# Fitting a minibinder to a bacterial cyclophilin-like domain

How can a small helical protein cover exposed aromatic rings while also satisfying the charged and polar groups around them? That is the problem posed by this site on a bacterial cyclophilin-like domain-containing protein.

Target sequence: MNKQLVEIVVNNDINLTAQFEDNVTTKELISRMPFTIKMDNLYSREMCHRYGRGSLPIDNAKNRNYKVGDISYWPPMGSLVILYEQNGEVFEQQPIGHIDSDVSFFSKLGSVDVTFKLKN

Starting binder, 85 residues: MTFVDAILKALANSGVSNQQIEEVMKKAEEFLEKRGKDLESFSSPKAAEEGLSPEIREELKEFFNKELSEAQAQKFKKKMREALQ

Predicted structure:
């Protein structure tokens, strides 16, 4: 019922709203909010921050496709990713959230600071 | 960092995508298992260097050269060397 709204501020400039799932991983991320991480543009499809293997708890990680706008956690390197472009790859994902608005602007960015904070 | 962590970091910094990393790591684990070794058991790259025979270490290098493109393999070897230092 109640997906937590999260404001995502990209490079102190662009504001996005995500709906976060309710799972062990998102509970941990929410407990850290507000937080700012550096995200790198990788594979022409994702913005990525690597917390490290084993960095966050998981309970529903499995190989999946994704939709543009998905936010996922990739366990092998503890990566929090924003998936802004579909390239057909299937990989292990713990679902985190989703951004309904246009995310295509990420394709033009390099490394940027991204702030996650609760939105009420 | 563990041997697995070093390999994962080296692959990621060599332009290998998440799906490819998952596939390569599964094969690497099976490769060592067939030789009586547990990839997950090595606490560091140095522990792996000490715990794997020269023959197995060379075979493992050849495995990665086969699984990766030439450009990826060059970057991977460099990153793994740095992890040993």
């Amino acid at each position: 019922m109640n997906k937590q709204l999260v404001e995502i501020v990209v490079n102190n400039d662009i504001n996005l709203t995500a709906q976060f799932e309710d799972n062990v991983t998102t509970k941990e991320l929410i407990s850290r909010m507000p937080f700012t991480i550096k995200m790198d543009n990788l594979y022409s499809r994702e913005m990525c921050h690597r917390y490290g293997r084993g960095s966050l708890p998981i309970d529903n990680a499995k190989n999946r496709n994704y939709k543009v706008g998905d936010i996922s956690y990739w366990p092998p390197m503890g990566s929090l990713v924003i998936l802004y472009e579909q390239n057909g790859e299937v990989f292990e994902q713990q679902p985190i959230g989703h951004i309904d608005s246009d995310v295509s602007f990420f394709s033009k960015l390099g490394s940027v600071d991204v702030t996650f904070k609760l939105k009420n | 960092m563990t041997f697995v962590d070093a390999i994962l970091k080296a692959l990621a910094n060599s332009g290998v995508s998440n799906q490819q990393i998952e596939e390569v790591m599964k094969k690497a684990e099976e490769f060592l298992e067939k030789r009586g070794k547990d990839l997950e058991s090595f606490s560091s790259p140095k522990a792996a260097e000490e715990g794997l025979s020269p023959e197995i270490r060379e075979e493992l290098k050849e495995f990665f050269n086969k699984e990766l493109s030439e450009a990826q393999a060059q970057k991977f070897k460099k990153k793994m060397r740095e992890a040993l230092q």

The binder's first helix lies against target P76 and M77. The following loop and second helix meet target Y43, N63, W74 and the stretch from E89 to E92. Every structure and binding effect here is a computed estimate that only experiments could confirm. Each mutant is compared with the parent, meaning the best design so far.

## 1. D5L+N18D

Binder D5 grazes target R53, while binder N18 rests against target W74 and F91. What happens with D5L+N18D?

The mutant is predicted to bind worse and has no reliable placement on the target. A carboxylate may be costly to bury against aromatic rings, but either replacement could be responsible.

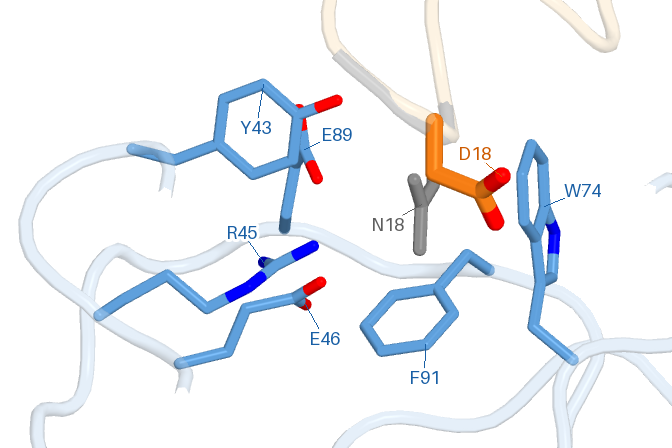
N18D overlaid on the parent's pose, with the old side chain gray, the new one orange, and target Y43, R45, E46, W74, E89 and F91 blue. The close-ups each come from a single predicted structure, whose polar contacts are dashed; the text goes by what most predictions agree on, which may be fewer bonds.

## 2. I21Y

Binder I21 leans on target W74. How does the aromatic ring of I21Y fare there?

It is predicted to be harmful, and the binding arrangement becomes uncertain. Tyrosine may be too long for the space that isoleucine fills.

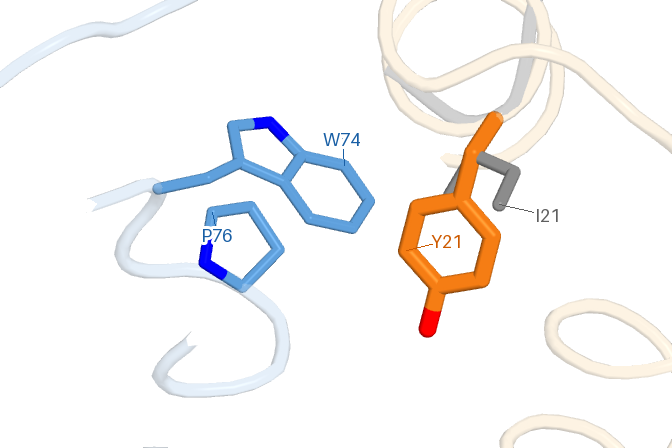
I21Y overlaid on the parent's pose, beside target W74 and P76.

## 3. Q19Y

Binder Q19 lies against target E89 and hydrogen-bonds to the backbone of target V90. What does Q19Y do?

Predicted binding is worse, with no dependable complex. A rigid ring probably cannot put a polar group where glutamine's amide reaches.

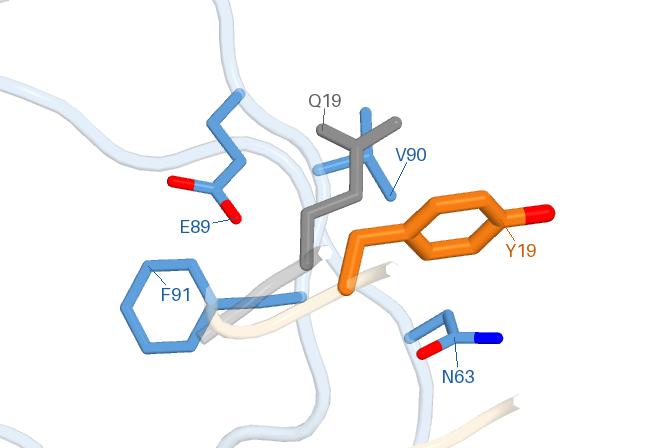
Q19Y with target N63, E89, V90 and F91.

## 4. K9A

Binder K9, in the first helix, only brushes target M77. What follows from shortening it with K9A?

The mutant is predicted to bind far better and becomes the parent. A9 also just brushes M77, so its own contacts do not explain the gain. Elsewhere in this design, binder D5 and E40 form salt bridges with target R53. Alanine may steady the helix, or removing a positive charge may ease the approach to that arginine.

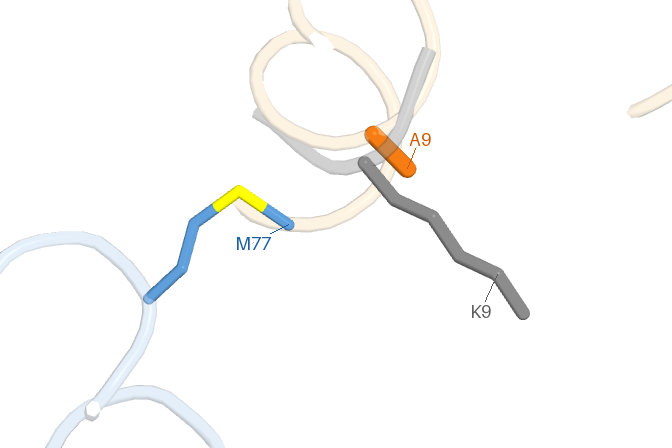
K9A beside target M77.

## 5. N18P

Binder N18 sits at the start of the second helix, against target W74 and F91. How does this parent respond to N18P?

The replacement is predicted to be very harmful. P18 touches both rings and adds target Y43, but the binder shifts: its L8 leaves target M77, and its E40 loses the salt bridge to target R53. Those losses probably outweigh the local gain.

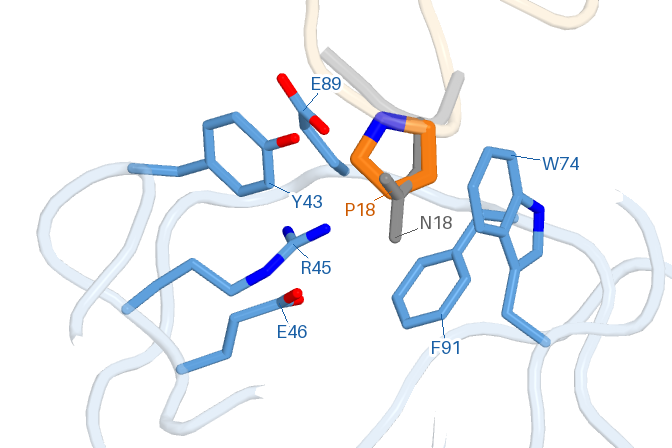
N18P among target Y43, R45, E46, W74, E89 and F91.

## 6. E22L

Binder E22 hydrogen-bonds to target N63, W74 and the E92 backbone. It also rests on target F91 and E92, close to the latter's negative charge. What is the net effect of E22L?

Binding is predicted to be much worse, and no trustworthy pose emerges. Leucine removes the like charge but cannot make the hydrogen bonds, which likely matter more.

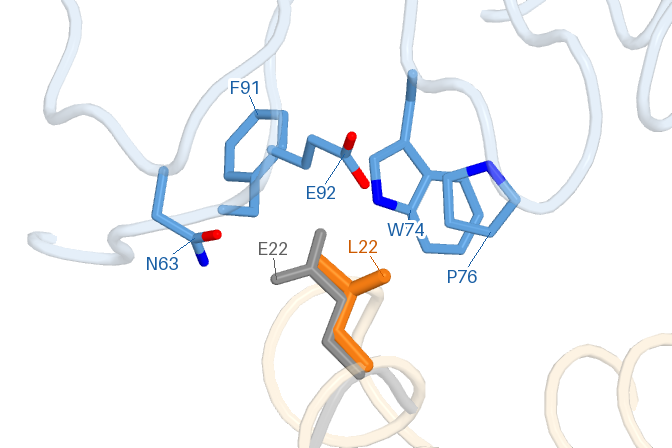
E22L overlaid on the parent's pose, with target N63, W74, P76, F91 and E92.

## 7. N18D+Q19L

Binder N18 meets target W74 and F91, while binder Q19 lies along target E89 and V90, bonding to the V90 backbone. What comes of N18D+Q19L?

The pair is predicted to be strongly harmful, leaving the binder's position unresolved. Burying a charge and losing a hydrogen bond are both plausible causes, and this mutant cannot separate them.

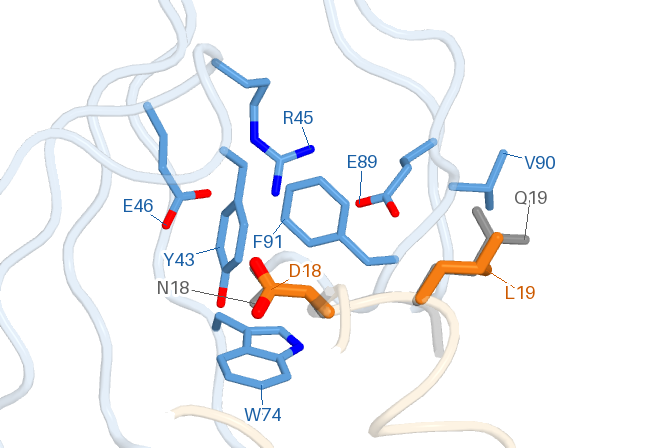
N18D+Q19L overlaid on the parent's pose, with target Y43, R45, E46, W74, E89, V90 and F91.

## 8. S17D

Binder S17, in the loop before the second helix, hydrogen-bonds to target E89. What does S17D change?

This mutant is predicted to bind far worse and lacks a reliable pose. Serine can donate a hydrogen bond to glutamate, whereas aspartate would probably repel it.

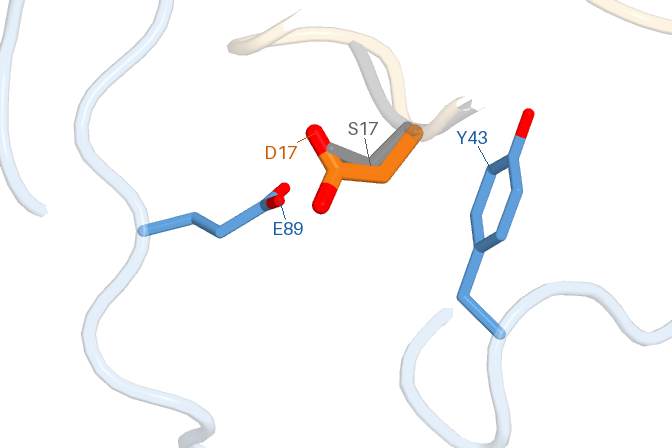
S17D overlaid on the parent's pose, near target Y43 and E89.

## 9. Q19R+E22G

Binder Q19 bonds to the target's V90 backbone beside E89, and binder E22 to target N63, W74 and the E92 backbone. How does Q19R+E22G fare?

It is predicted to be very harmful, with no settled placement. Although arginine might complement the acidic surface, glycine gives up the glutamate's hydrogen bonds and may loosen the helix. Either replacement could contribute.

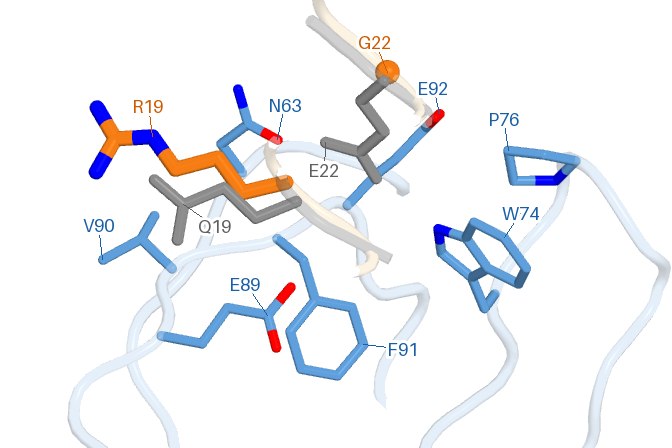
Q19R+E22G with target N63, W74, P76, E89, V90, F91 and E92.

## 10. Q19Y

With A9 present, binder Q19 touches target E89 and V90 and bonds to the V90 backbone. What does Q19Y do in this setting?

Predicted binding is far worse, and the complex is again uncertain. Losses in two backgrounds suggest that tyrosine cannot stand in for the flexible amide.

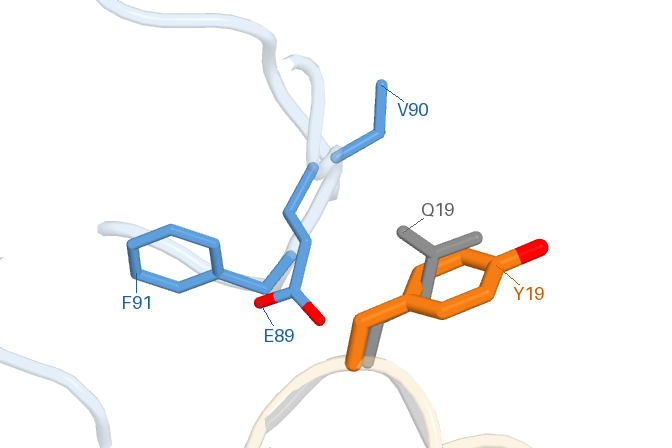
Q19Y overlaid on the parent's pose, with target E89, V90 and F91.

## 11. A47S+M80V

Binder A47, in the third helix, and M80, in the fifth, make no lasting contact with the target. What is expected of A47S+M80V?

The pair is predicted to be very harmful and yields no dependable pose. Interface contacts do not explain this. Both new residues favor helices less than the old ones, so the binder's own fold may suffer.

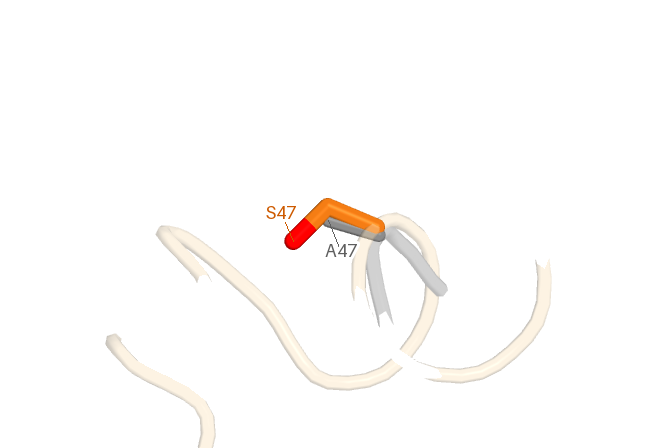
A47S overlaid on the parent's pose, with no target residue near enough to draw.

## 12. Q19R

Binder Q19 lies against acidic target E89 while bonding to the backbone of target V90. What does Q19R do alone?

The mutant is predicted to bind much worse and cannot be placed reliably. Any attraction to E89 apparently fails to make up for glutamine's particular reach and bonding geometry.

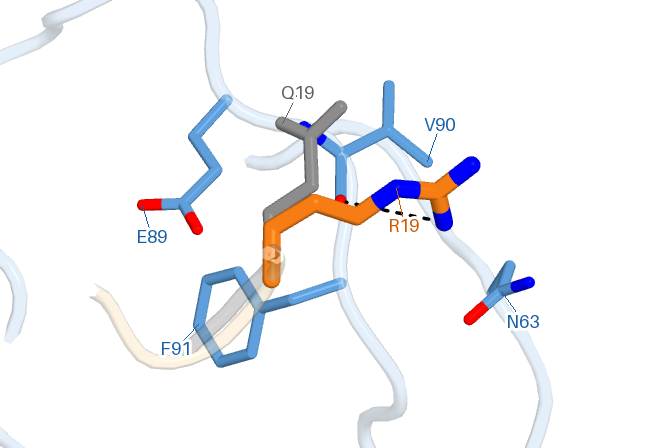
Q19R with target N63, E89, V90 and F91.

## 13. Q19N+E22R

Binder Q19 bonds to the target backbone at V90, and binder E22 does so at E92 while also bonding to target N63 and W74. What follows from Q19N+E22R?

Together they are predicted to be strongly harmful, with no clear binding arrangement. Asparagine may fall short of the backbone, and arginine cannot accept hydrogen bonds as glutamate does, but neither effect is isolated.

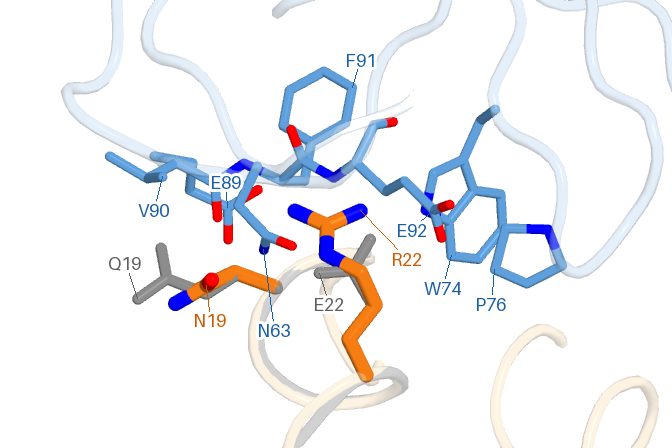
Q19N+E22R overlaid on the parent's pose, with target N63, W74, P76, E89, V90, F91 and E92.

## 14. D5P+E22L

Binder D5 forms a salt bridge with target R53, and binder E22 bonds to target N63, W74 and the E92 backbone. How does D5P+E22L compare with the parent?

It is predicted to bind far worse, and its pose is unresolved. E22L alone already causes a large loss, so any added cost of proline, which removes a charge and may distort the first helix, is unknown.

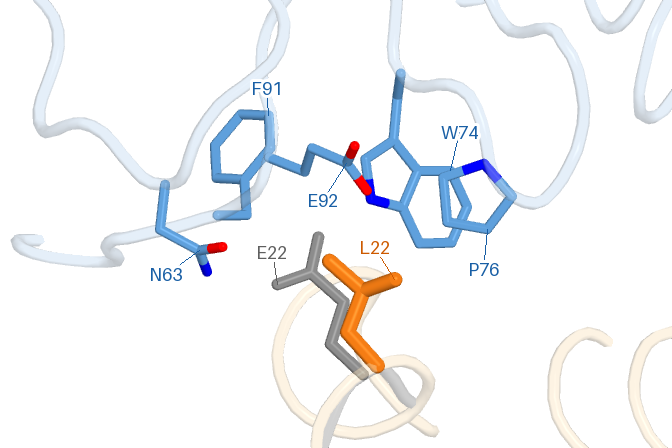
E22L overlaid on the parent's pose, near target N63, W74, P76, F91 and E92.

## 15. N13E+E23K

Neither binder N13, in the first helix, nor E23, in the second, touches the target consistently. What does N13E+E23K do?

The pair is predicted to be helpful and joins K9A in the new parent. The new residues also lack lasting target contacts, so the interface offers no direct explanation. Their opposite charges might stabilize the two helices, though neither replacement can be credited alone.

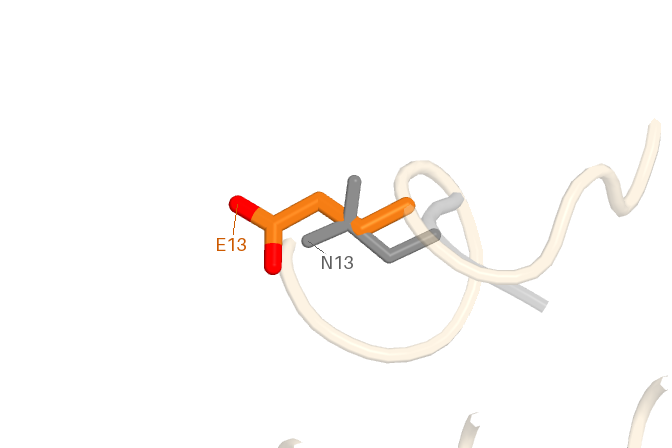
N13E, with no target residue near enough to draw.

## 16. N18P

In the parent carrying E13 and K23, binder N18 still rests against target W74 and F91. What does N18P do here?

This time the mutant is predicted to bind better, and it becomes the parent. P18 meets target Y43, W74 and F91, as in mutant 5, but now binder L8 keeps target M77 and binder E40 bridges to target R53. Proline's nonpolar ring plausibly suits both the aromatic patch and the start of a helix, provided the rest of the binder can accommodate it without shifting.

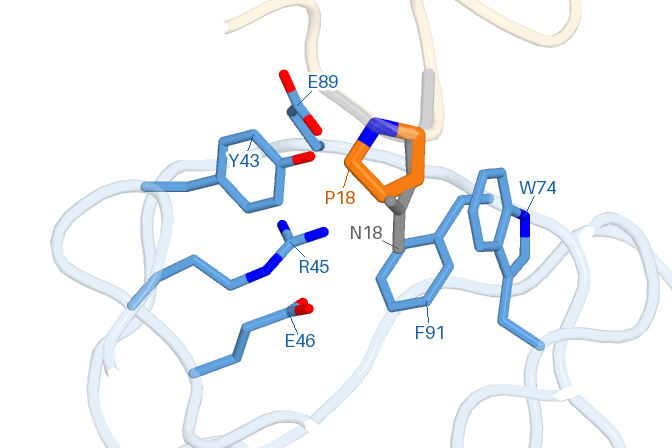
N18P with target Y43, R45, E46, W74, E89 and F91.

## 17. E70R

Binder E70, in the fifth helix, has no persistent target contact. What comes of reversing its charge with E70R?

The replacement is predicted to be very harmful and gives no reliable complex, so the parent stays. Contacts do not account for this, although a disturbed charge balance within the binder might.

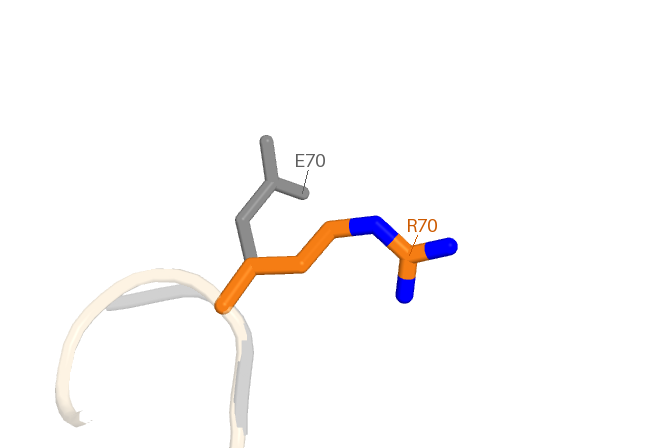
E70R overlaid on the parent's pose, with no target residue near enough to draw.

## What this target wants

The best design carries K9A+N13E+N18P+E23K. It is predicted to bind far better than the start, and its interface is modelled with confidence.

Final sequence: MTFVDAILAALAESGVSPQQIEKVMKKAEEFLEKRGKDLESFSSPKAAEEGLSPEIREELKEFFNKELSEAQAQKFKKKMREALQ

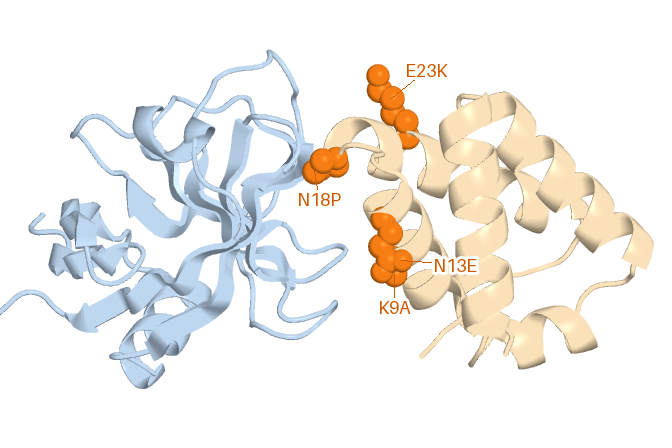
The whole final complex, with the target pale blue, the binder pale orange, and side chains that differ from the start as orange spheres.

The predictions favor compact nonpolar side chains over the target's hydrophobic surface. Binder L8 covers target P76 and M77, binder A12 meets M77, and binder I21 rests on target W74. Binder P18 fits against target Y43, W74 and F91, but is favored only in the parent that has N13E+E23K. At binder position 9, alanine is strongly preferred to lysine.

Around that surface, the predictions favor precisely placed polar groups. The binder offers serine at 17 to target E89, glutamine at 19 to the target's V90 backbone, and glutamate at 22 to target N63, W74 and the E92 backbone, despite the nearby like charge. Acids at binder positions 5 and 40 pair with target R53.

The predictions argue against aspartate at binder position 17, tyrosine or arginine at 19, tyrosine at 21 and leucine at 22. Aspartate at 18 is suspect too, though it appears only in pairs. Binder positions without target contacts also need care, since replacements there can raise predicted binding or sharply lower it.